# A helical minibinder against a Pseudovibrio DUF1330 protein

A phenylalanine projects from a helix of the target, a DUF1330 domain-containing protein from Pseudovibrio, into a site that also takes in a strand and a histidine-bearing loop. Facing it is a 77-residue minibinder. All structures and binding effects here are computed predictions, not measurements.

Target sequence: MTQEEENTAVYAIVQLSIHDVDRYFNDYSAHLGSISARHGVERIAVSQHPDVIEGTYQKENTLILKFASRAVFDAWYNDPEYQPYKKIRHSVTDPNASTIVVLPAFQG

Starting binder: MSKEEYKKYERMQEKGYEVVEKAKTKEDMAGLLKDAEQMHSAFIADLRRLGMKKEAKKQKRIMKKKVKEFRKILKAS

The two are predicted to dock like this:
Amino acid sequence: MTQEEENTAVYAIVQLSIHDVDRYFNDYSAHLGSISARHGVERIAVSQHPDVIEGTYQKENTLILKFASRAVFDAWYNDPEYQPYKKIRHSVTDPNASTIVVLPAFQG
Amino acid sequence: MSKEEYKKYERMQEKGYEVVEKAKTKEDMAGLLKDAEQMHSAFIADLRRLGMKKEAKKQKRIMKKKVKEFRKILKAS
Repeated sequence: MTQEEENTAVYAIVQLSIHDVDRYFNDYSAHLGSISARHGVERIAVSQHPDVIEGTYQKENTLILKFASRAVFDAWYNDPEYQPYKKIRHSVTDPNASTIVVLPAFQG
Repeated sequence: MSKEEYKKYERMQEKGYEVVEKAKTKEDMAGLLKDAEQMHSAFIADLRRLGMKKEAKKQKRIMKKKVKEFRKILKAS
């Protein structure tokens, strides 16, 4: 892995189909502030009802998060403090309609 | 957007503010209020994009009222 690849930002495209709104807010999202700040997670785009221009795509909560590098994303996703909250998120979202994919930014 | 989807999204905004109200410290409340305002703004933007002007105006009035109420609480000692 080159120095440039290690310093290349990545974008996480997140779609979440939430079936337990109360637990999602009370037990998950309300607790993420310090964890997200520690890893420099940037929320750069959000829609609760994305505009599907072409093709099939679910109109569910969709976010784009930016991380300084793939290593930073991995550090956040695998943070021991985040793991119990990750489990809660999985329990209140539909796994057949929820995704996280990661794309590298162009090296420019 | 269906009426059911609108009500679901409206409920999500309400839940965001309920979490703000239950915050145990002013610092937590301030952060959660910022999150709630950001998400409510995104919902309003969705409504405007879909041409739902009446609904967007309603939601903006609700957001302004809620943010004003919590900012008063945050400024009180």

The binder's first helix lies across the target's Val21, Asp22 and Phe25. Its second follows the target from Arg43 along the strand to the loop carrying Gln48, His49 and Asp51. All mutations are in the binder, and each variant is compared with its parent sequence, the best design up to that point.

## The His49 loop and its surroundings

Think of Glu5Tyr with Arg49Leu as a large predicted downgrade to binding. The model cannot place this variant confidently. In the parent, Glu5 only grazes the target's His49, whereas Arg49 hydrogen-bonds to that histidine's backbone and forms a salt bridge with the target's Asp51. A leucine side chain can do neither, making it the likelier cause.

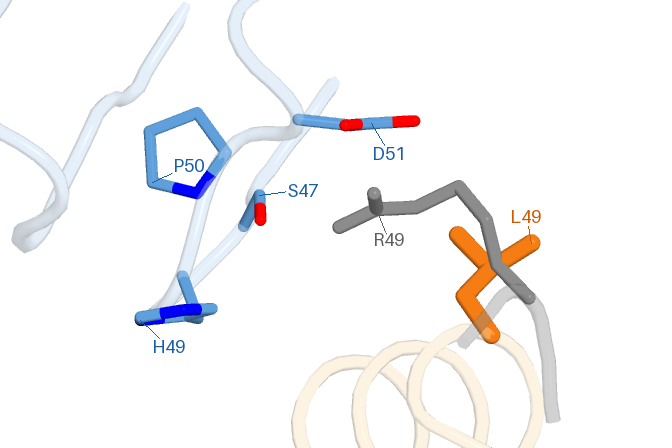
Arg49Leu near the target's His49 and Asp51, with the old side chain gray, the new one orange and target residues blue. These views use one predicted model apiece and draw its polar contacts as dashes; only those that persist from model to model count as bonds in the text.

The interaction made by the Glu5Gln, Lys8Trp and Val19Tyr variant is predicted to lose much of its strength. Again there is no reliable pose. Tryptophan gives up Lys8's salt bridge to the target's Glu60, and tyrosine may be too large where Val19 fits against the target's Phe25 and Ala30.

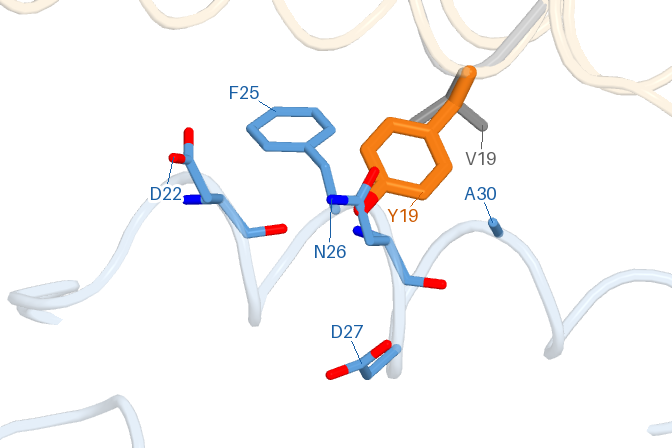
Val19Tyr near the target's Phe25 and Ala30, with the variant laid onto the earlier design's pose.

## The helical face at Asp22 and Phe25

Met12Phe with Lys15Arg weakens predicted binding. Met12 lies against the target's Val21 and Phe25, while the phenylalanine meets Ile18, Tyr24 and Phe25. Arg15 keeps the lysine's salt bridge to the target's Asp22. Farther off, the binder's Tyr9 lets go of the target's His49 and Lys59, so the bulkier pair may shift the helix.

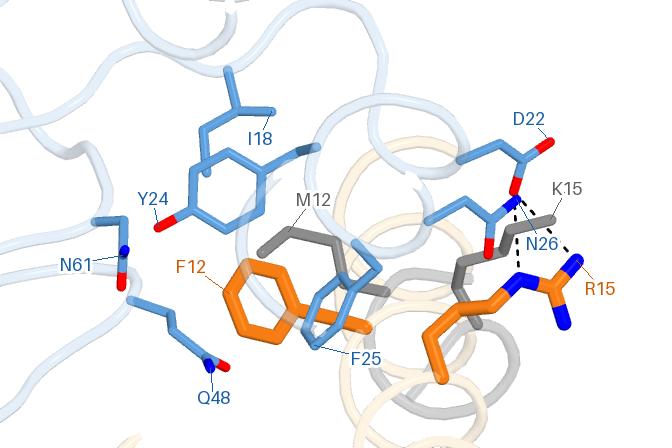
Met12Phe and Lys15Arg among the target's Ile18, Asp22, Tyr24 and Phe25.

For the Lys15Arg and Phe43Asn variant, the computed strength of binding shrinks. Arginine retains the salt bridge but loses the lysine's packing on the target's Asp22 and Phe25, suggesting that charge is only part of the job. Position 43 skims the target's Gln48 either way, and the binder's Tyr9 loses its hydrogen bonds to the target backbone.

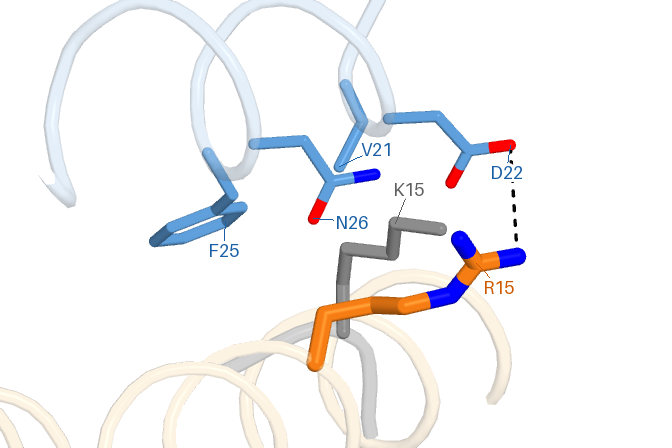
Lys15Arg beside the target's Asp22 and Phe25.

The modeled complex suggests that Lys15Val, Asp46Glu and Arg49Lys together loosen binding severely. No dependable pose emerges. Valine cannot pair with the target's Asp22, and the other mutations, though they preserve charge, alter side-chain reach. That may matter for Asp46, which hydrogen-bonds to the target's Ser47 and the backbone of Gln48 and His49.

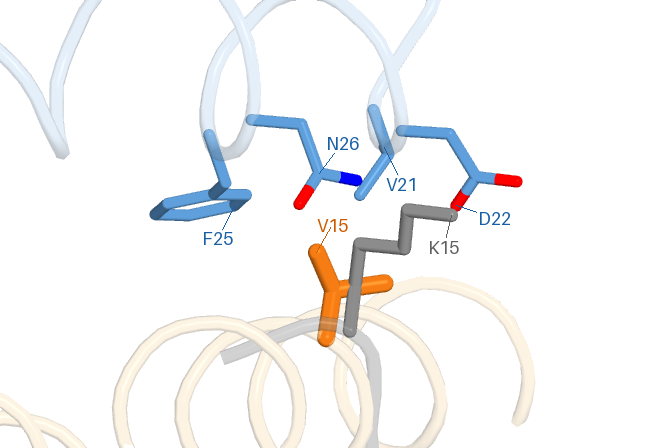
Lys15Val beside the target's Asp22 and Phe25.

With Tyr9Phe and Gln38Ser, predicted binding deteriorates. The ring still rests on the target's Gln48 and His49, but the hydrogen bonds to those residues and Lys59 are gone. Serine, presumably too short, loses Gln38's hydrogen bond to the target's Arg43. Either loss could contribute.

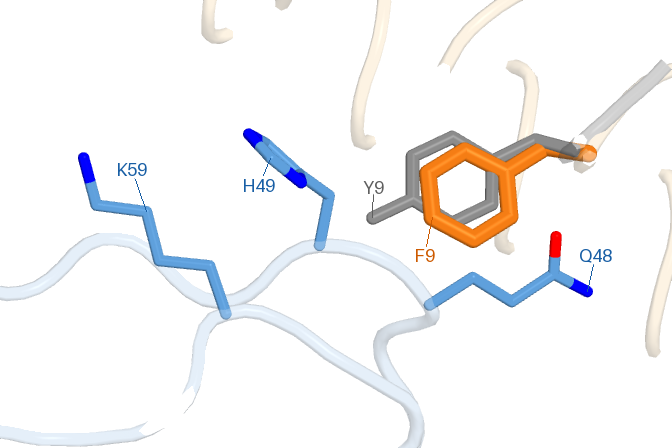
Tyr9Phe near the target's Gln48, His49 and Lys59.

Met12Leu, Lys15Met and Arg49Tyr amount to a major downgrade in predicted binding. The variant has no convincing placement. It removes the positive partners of the target's Asp22 and Asp51 at once, and puts a branched side chain where flexible methionine meets the target's Val21 and Phe25.

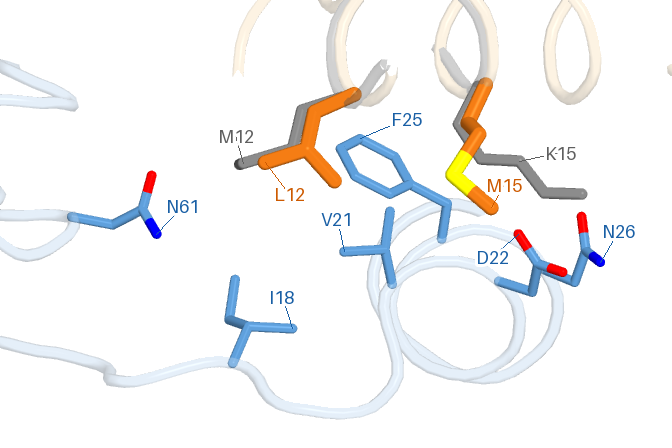
Met12Leu and Lys15Met near the target's Val21, Asp22 and Phe25, with the variant superposed on the earlier design's pose.

The Lys15Tyr, Val19Gln and Gln38His variant forms an interaction predicted to be far weaker than the parent's. Tyr15 covers the target's Val21, Asp22 and Phe25, but trades the salt bridge for a hydrogen bond. Gln19 keeps the target's Ala30 and loses Phe25, while His38 gives up the hydrogen bond to the target's Arg43. The added aromatic packing apparently cannot compensate.

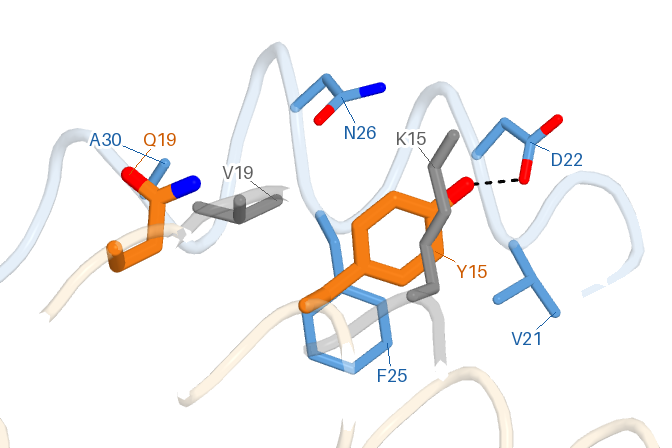
Lys15Tyr and Val19Gln facing the target's Asp22, Phe25 and Ala30.

## The strand and loop from Arg43 to Asp51

Tyr9Val with Gly16Ala strengthens predicted binding, and this variant becomes the parent sequence. Valine abandons the tyrosine's hydrogen bonds and packs only on the target's Gln48, so those bonds appear dispensable. Alanine adds a methyl group against the target's Phe25, which glycine hardly reaches, and generally stabilizes helices as well. The credit cannot be divided between them.

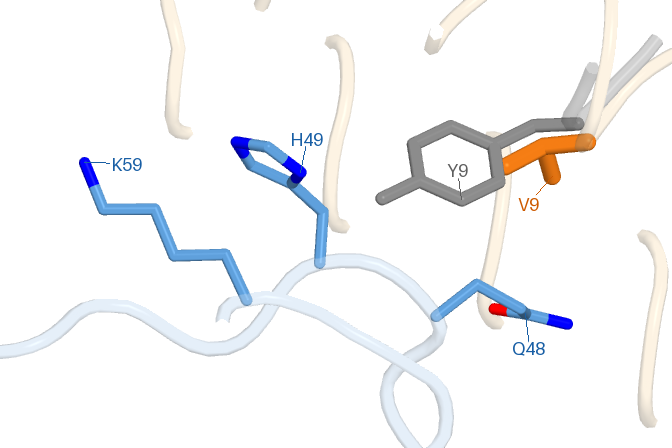
Tyr9Val near the target's Gln48, His49 and Lys59.

For the Arg11Ile and Arg49Phe variant, modeled binding strength falls sharply. Ile11 loses the salt bridge to the target's Asp22 and finds no lasting contact. Phe49 still leans on the target's Asp51, but without the salt bridge or the hydrogen bond to the His49 backbone. Nonpolar groups seem poor partners for these carboxylates.

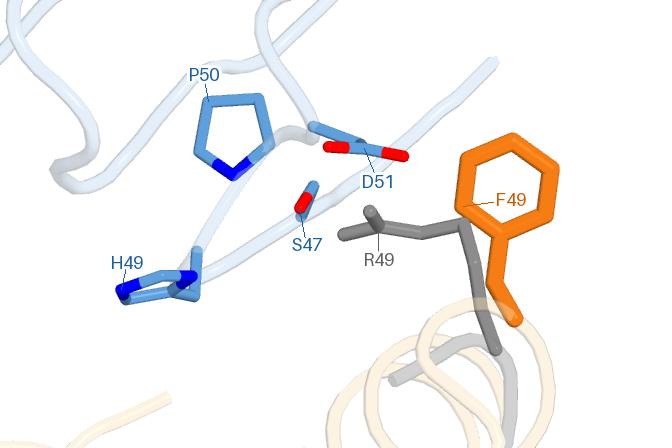
Arg49Phe beside the target's His49 and Asp51.

The model suggests that Gln13Asn with Asp46Thr loosens binding greatly. Asn13 gains a hydrogen bond to the target's Gln48, but Thr46 loses the aspartate's bonds to the target's Ser47 and loop backbone. The binder's Gln38, Met39 and Ala42 also lose hydrogen bonds or packing, as though the second helix has slipped.

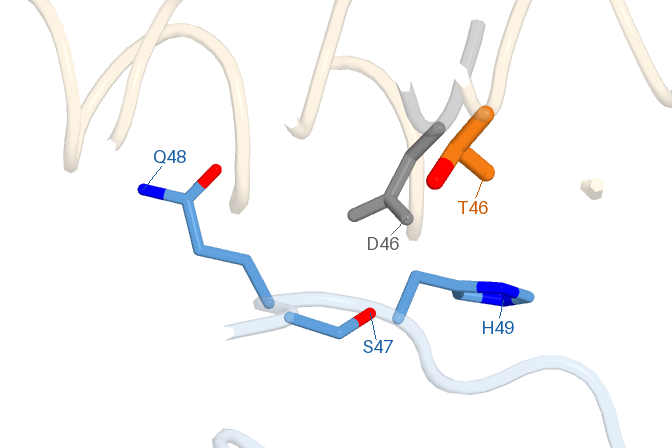
Asp46Thr beside the target's Ser47, Gln48 and His49.

With Met29Lys, Asp35Leu and Asp46Thr, predicted binding holds about steady, and the parent is retained. Position 29 stays clear of the target, and Thr46 again lacks the aspartate's hydrogen bonds. Leu35, however, packs on the target's Arg43, which Asp35 only brushes in this parent. That may offset the loss; in any case, threonine at 46 is not always ruinous.

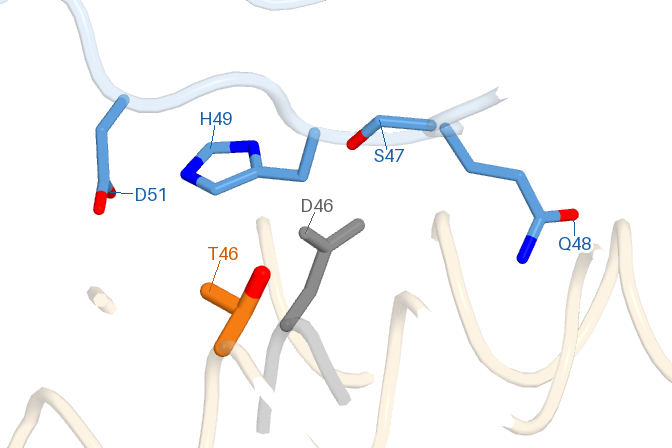
Asp46Thr near the target's Ser47, His49 and Asp51.

Think of Lys15Arg with Arg49Gln as a steep downgrade to computed binding. The pose is uncertain. Earlier Arg15 variants still dock, which casts suspicion on Gln49: it is polar, but has no charge to offer the target's Asp51.

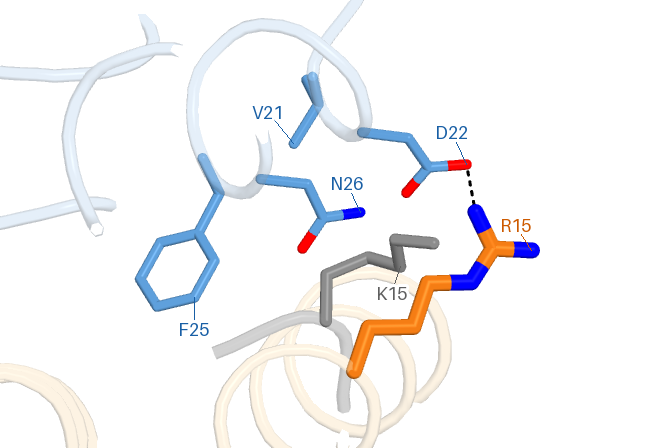
Lys15Arg near the target's Val21, Asp22 and Phe25.

The interaction made by the Leu32Ala, Asp46Glu and Arg49Lys variant loses a great deal of predicted strength. Ala32 no longer reaches the target's Ala30. Lys49 keeps the salt bridge to the target's Asp51 but not the backbone hydrogen bond. Glu46 forfeits the aspartate's hydrogen bonds and brings its charge close to that same Asp51, probably a repulsive arrangement.

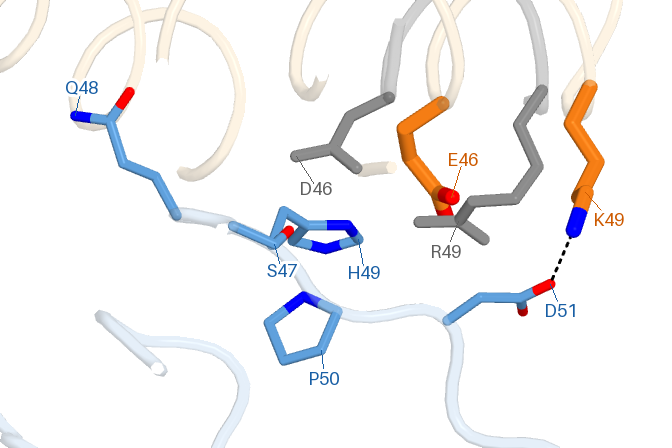
Asp46Glu and Arg49Lys along the target's Ser47, His49 and Asp51.

Lys22His, Phe43Ser and Leu50His together weaken predicted binding substantially. Leu50's packing on the target's His49 dwindles to a glancing touch. The binder's Lys22 and Phe43 only skirt the target's Asn26 and Gln48, respectively, so the contacts hardly explain so large a drop. Losing hydrophobic side chains may unsettle the binder's own fold.

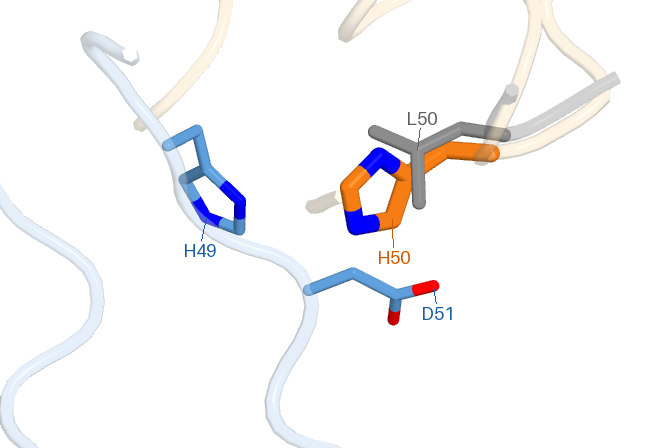
Leu50His near the target's His49 and Asp51.

## The edge at Val21 and Asp22

For the Val9Phe and Lys15Asp variant, expected binding strength drops steeply. The model finds no trustworthy pose. Phenylalanine restores bulk beside the target's Gln48, but the charge reversal is the more obvious suspect, since it sets a carboxylate where the target's Asp22 had a positive partner.

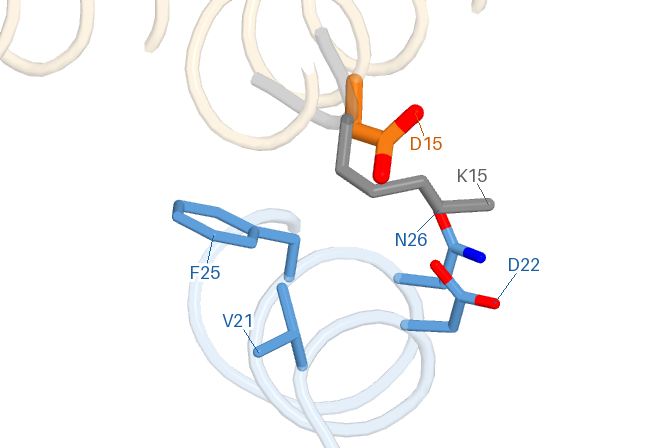
Lys15Asp facing the target's Asp22 and Phe25.

The modeled complex suggests that Arg11Tyr, Lys34Glu and Asp35Leu tighten binding, and all are carried forward. Tyr11 exchanges the salt bridge to the target's Asp22 for a hydrogen bond and packs on Val21 and Asp22, while the binder's Lys15 keeps its own salt bridge. Leu35 again lies against the target's Arg43, which Glu34, previously an uninvolved lysine, just reaches. Better packing at both sites is a plausible explanation, though no mutation is isolated.

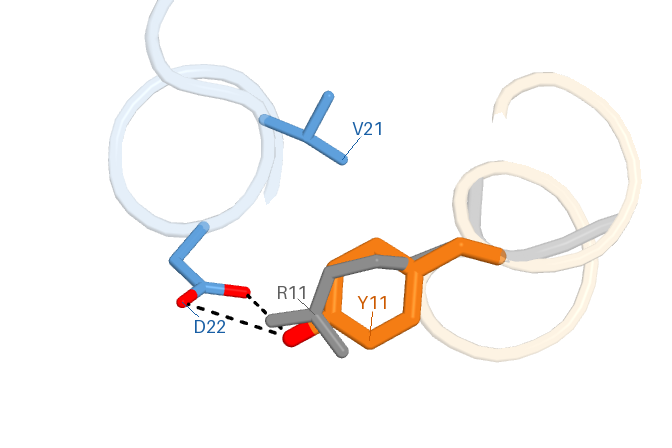
Arg11Tyr against the target's Val21 and Asp22.

## The whole interface

The best design carries Tyr9Val, Arg11Tyr, Gly16Ala, Lys34Glu and Asp35Leu. It is predicted to bind far better than the starting binder, with a confidently modeled interface.

Final binder: MSKEEYKKVEYMQEKAYEVVEKAKTKEDMAGLLELAEQMHSAFIADLRRLGMKKEAKKQKRIMKKKVKEFRKILKAS

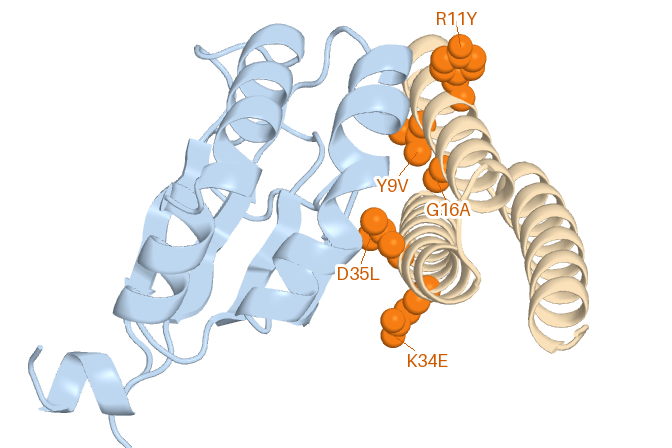
The final complex, with the target pale blue, the binder pale orange and side chains that differ from the start as orange spheres.

Because mutations come in groups, the preferences at single positions are inferences. The predictions favor a close nonpolar fit around the target's Phe25, supplied by the binder's Met12, Ala16, Val19 and Met39, with Leu32 on nearby Ala30. At the target's Val21 and Asp22, they favor lysine at binder position 15 for charge and tyrosine at 11 for packing and hydrogen bonding. A small valine suffices at binder position 9.

On the second helix, they favor Leu35 and Gln38 against the target's Arg43, little Ala42 on the target's Val46, a short aspartate at 46 for the target's Ser47 and loop backbone, and arginine at 49 to engage both that backbone and Asp51.

The predictions argue against replacing the binder's Lys15 or Arg49, even conservatively, since every variant that does so fares worse. They also discourage large aromatics at binder positions 12 and 19, polar replacements for Phe43 and Leu50, and negative charge pressed against the target's Asp22 or Asp51.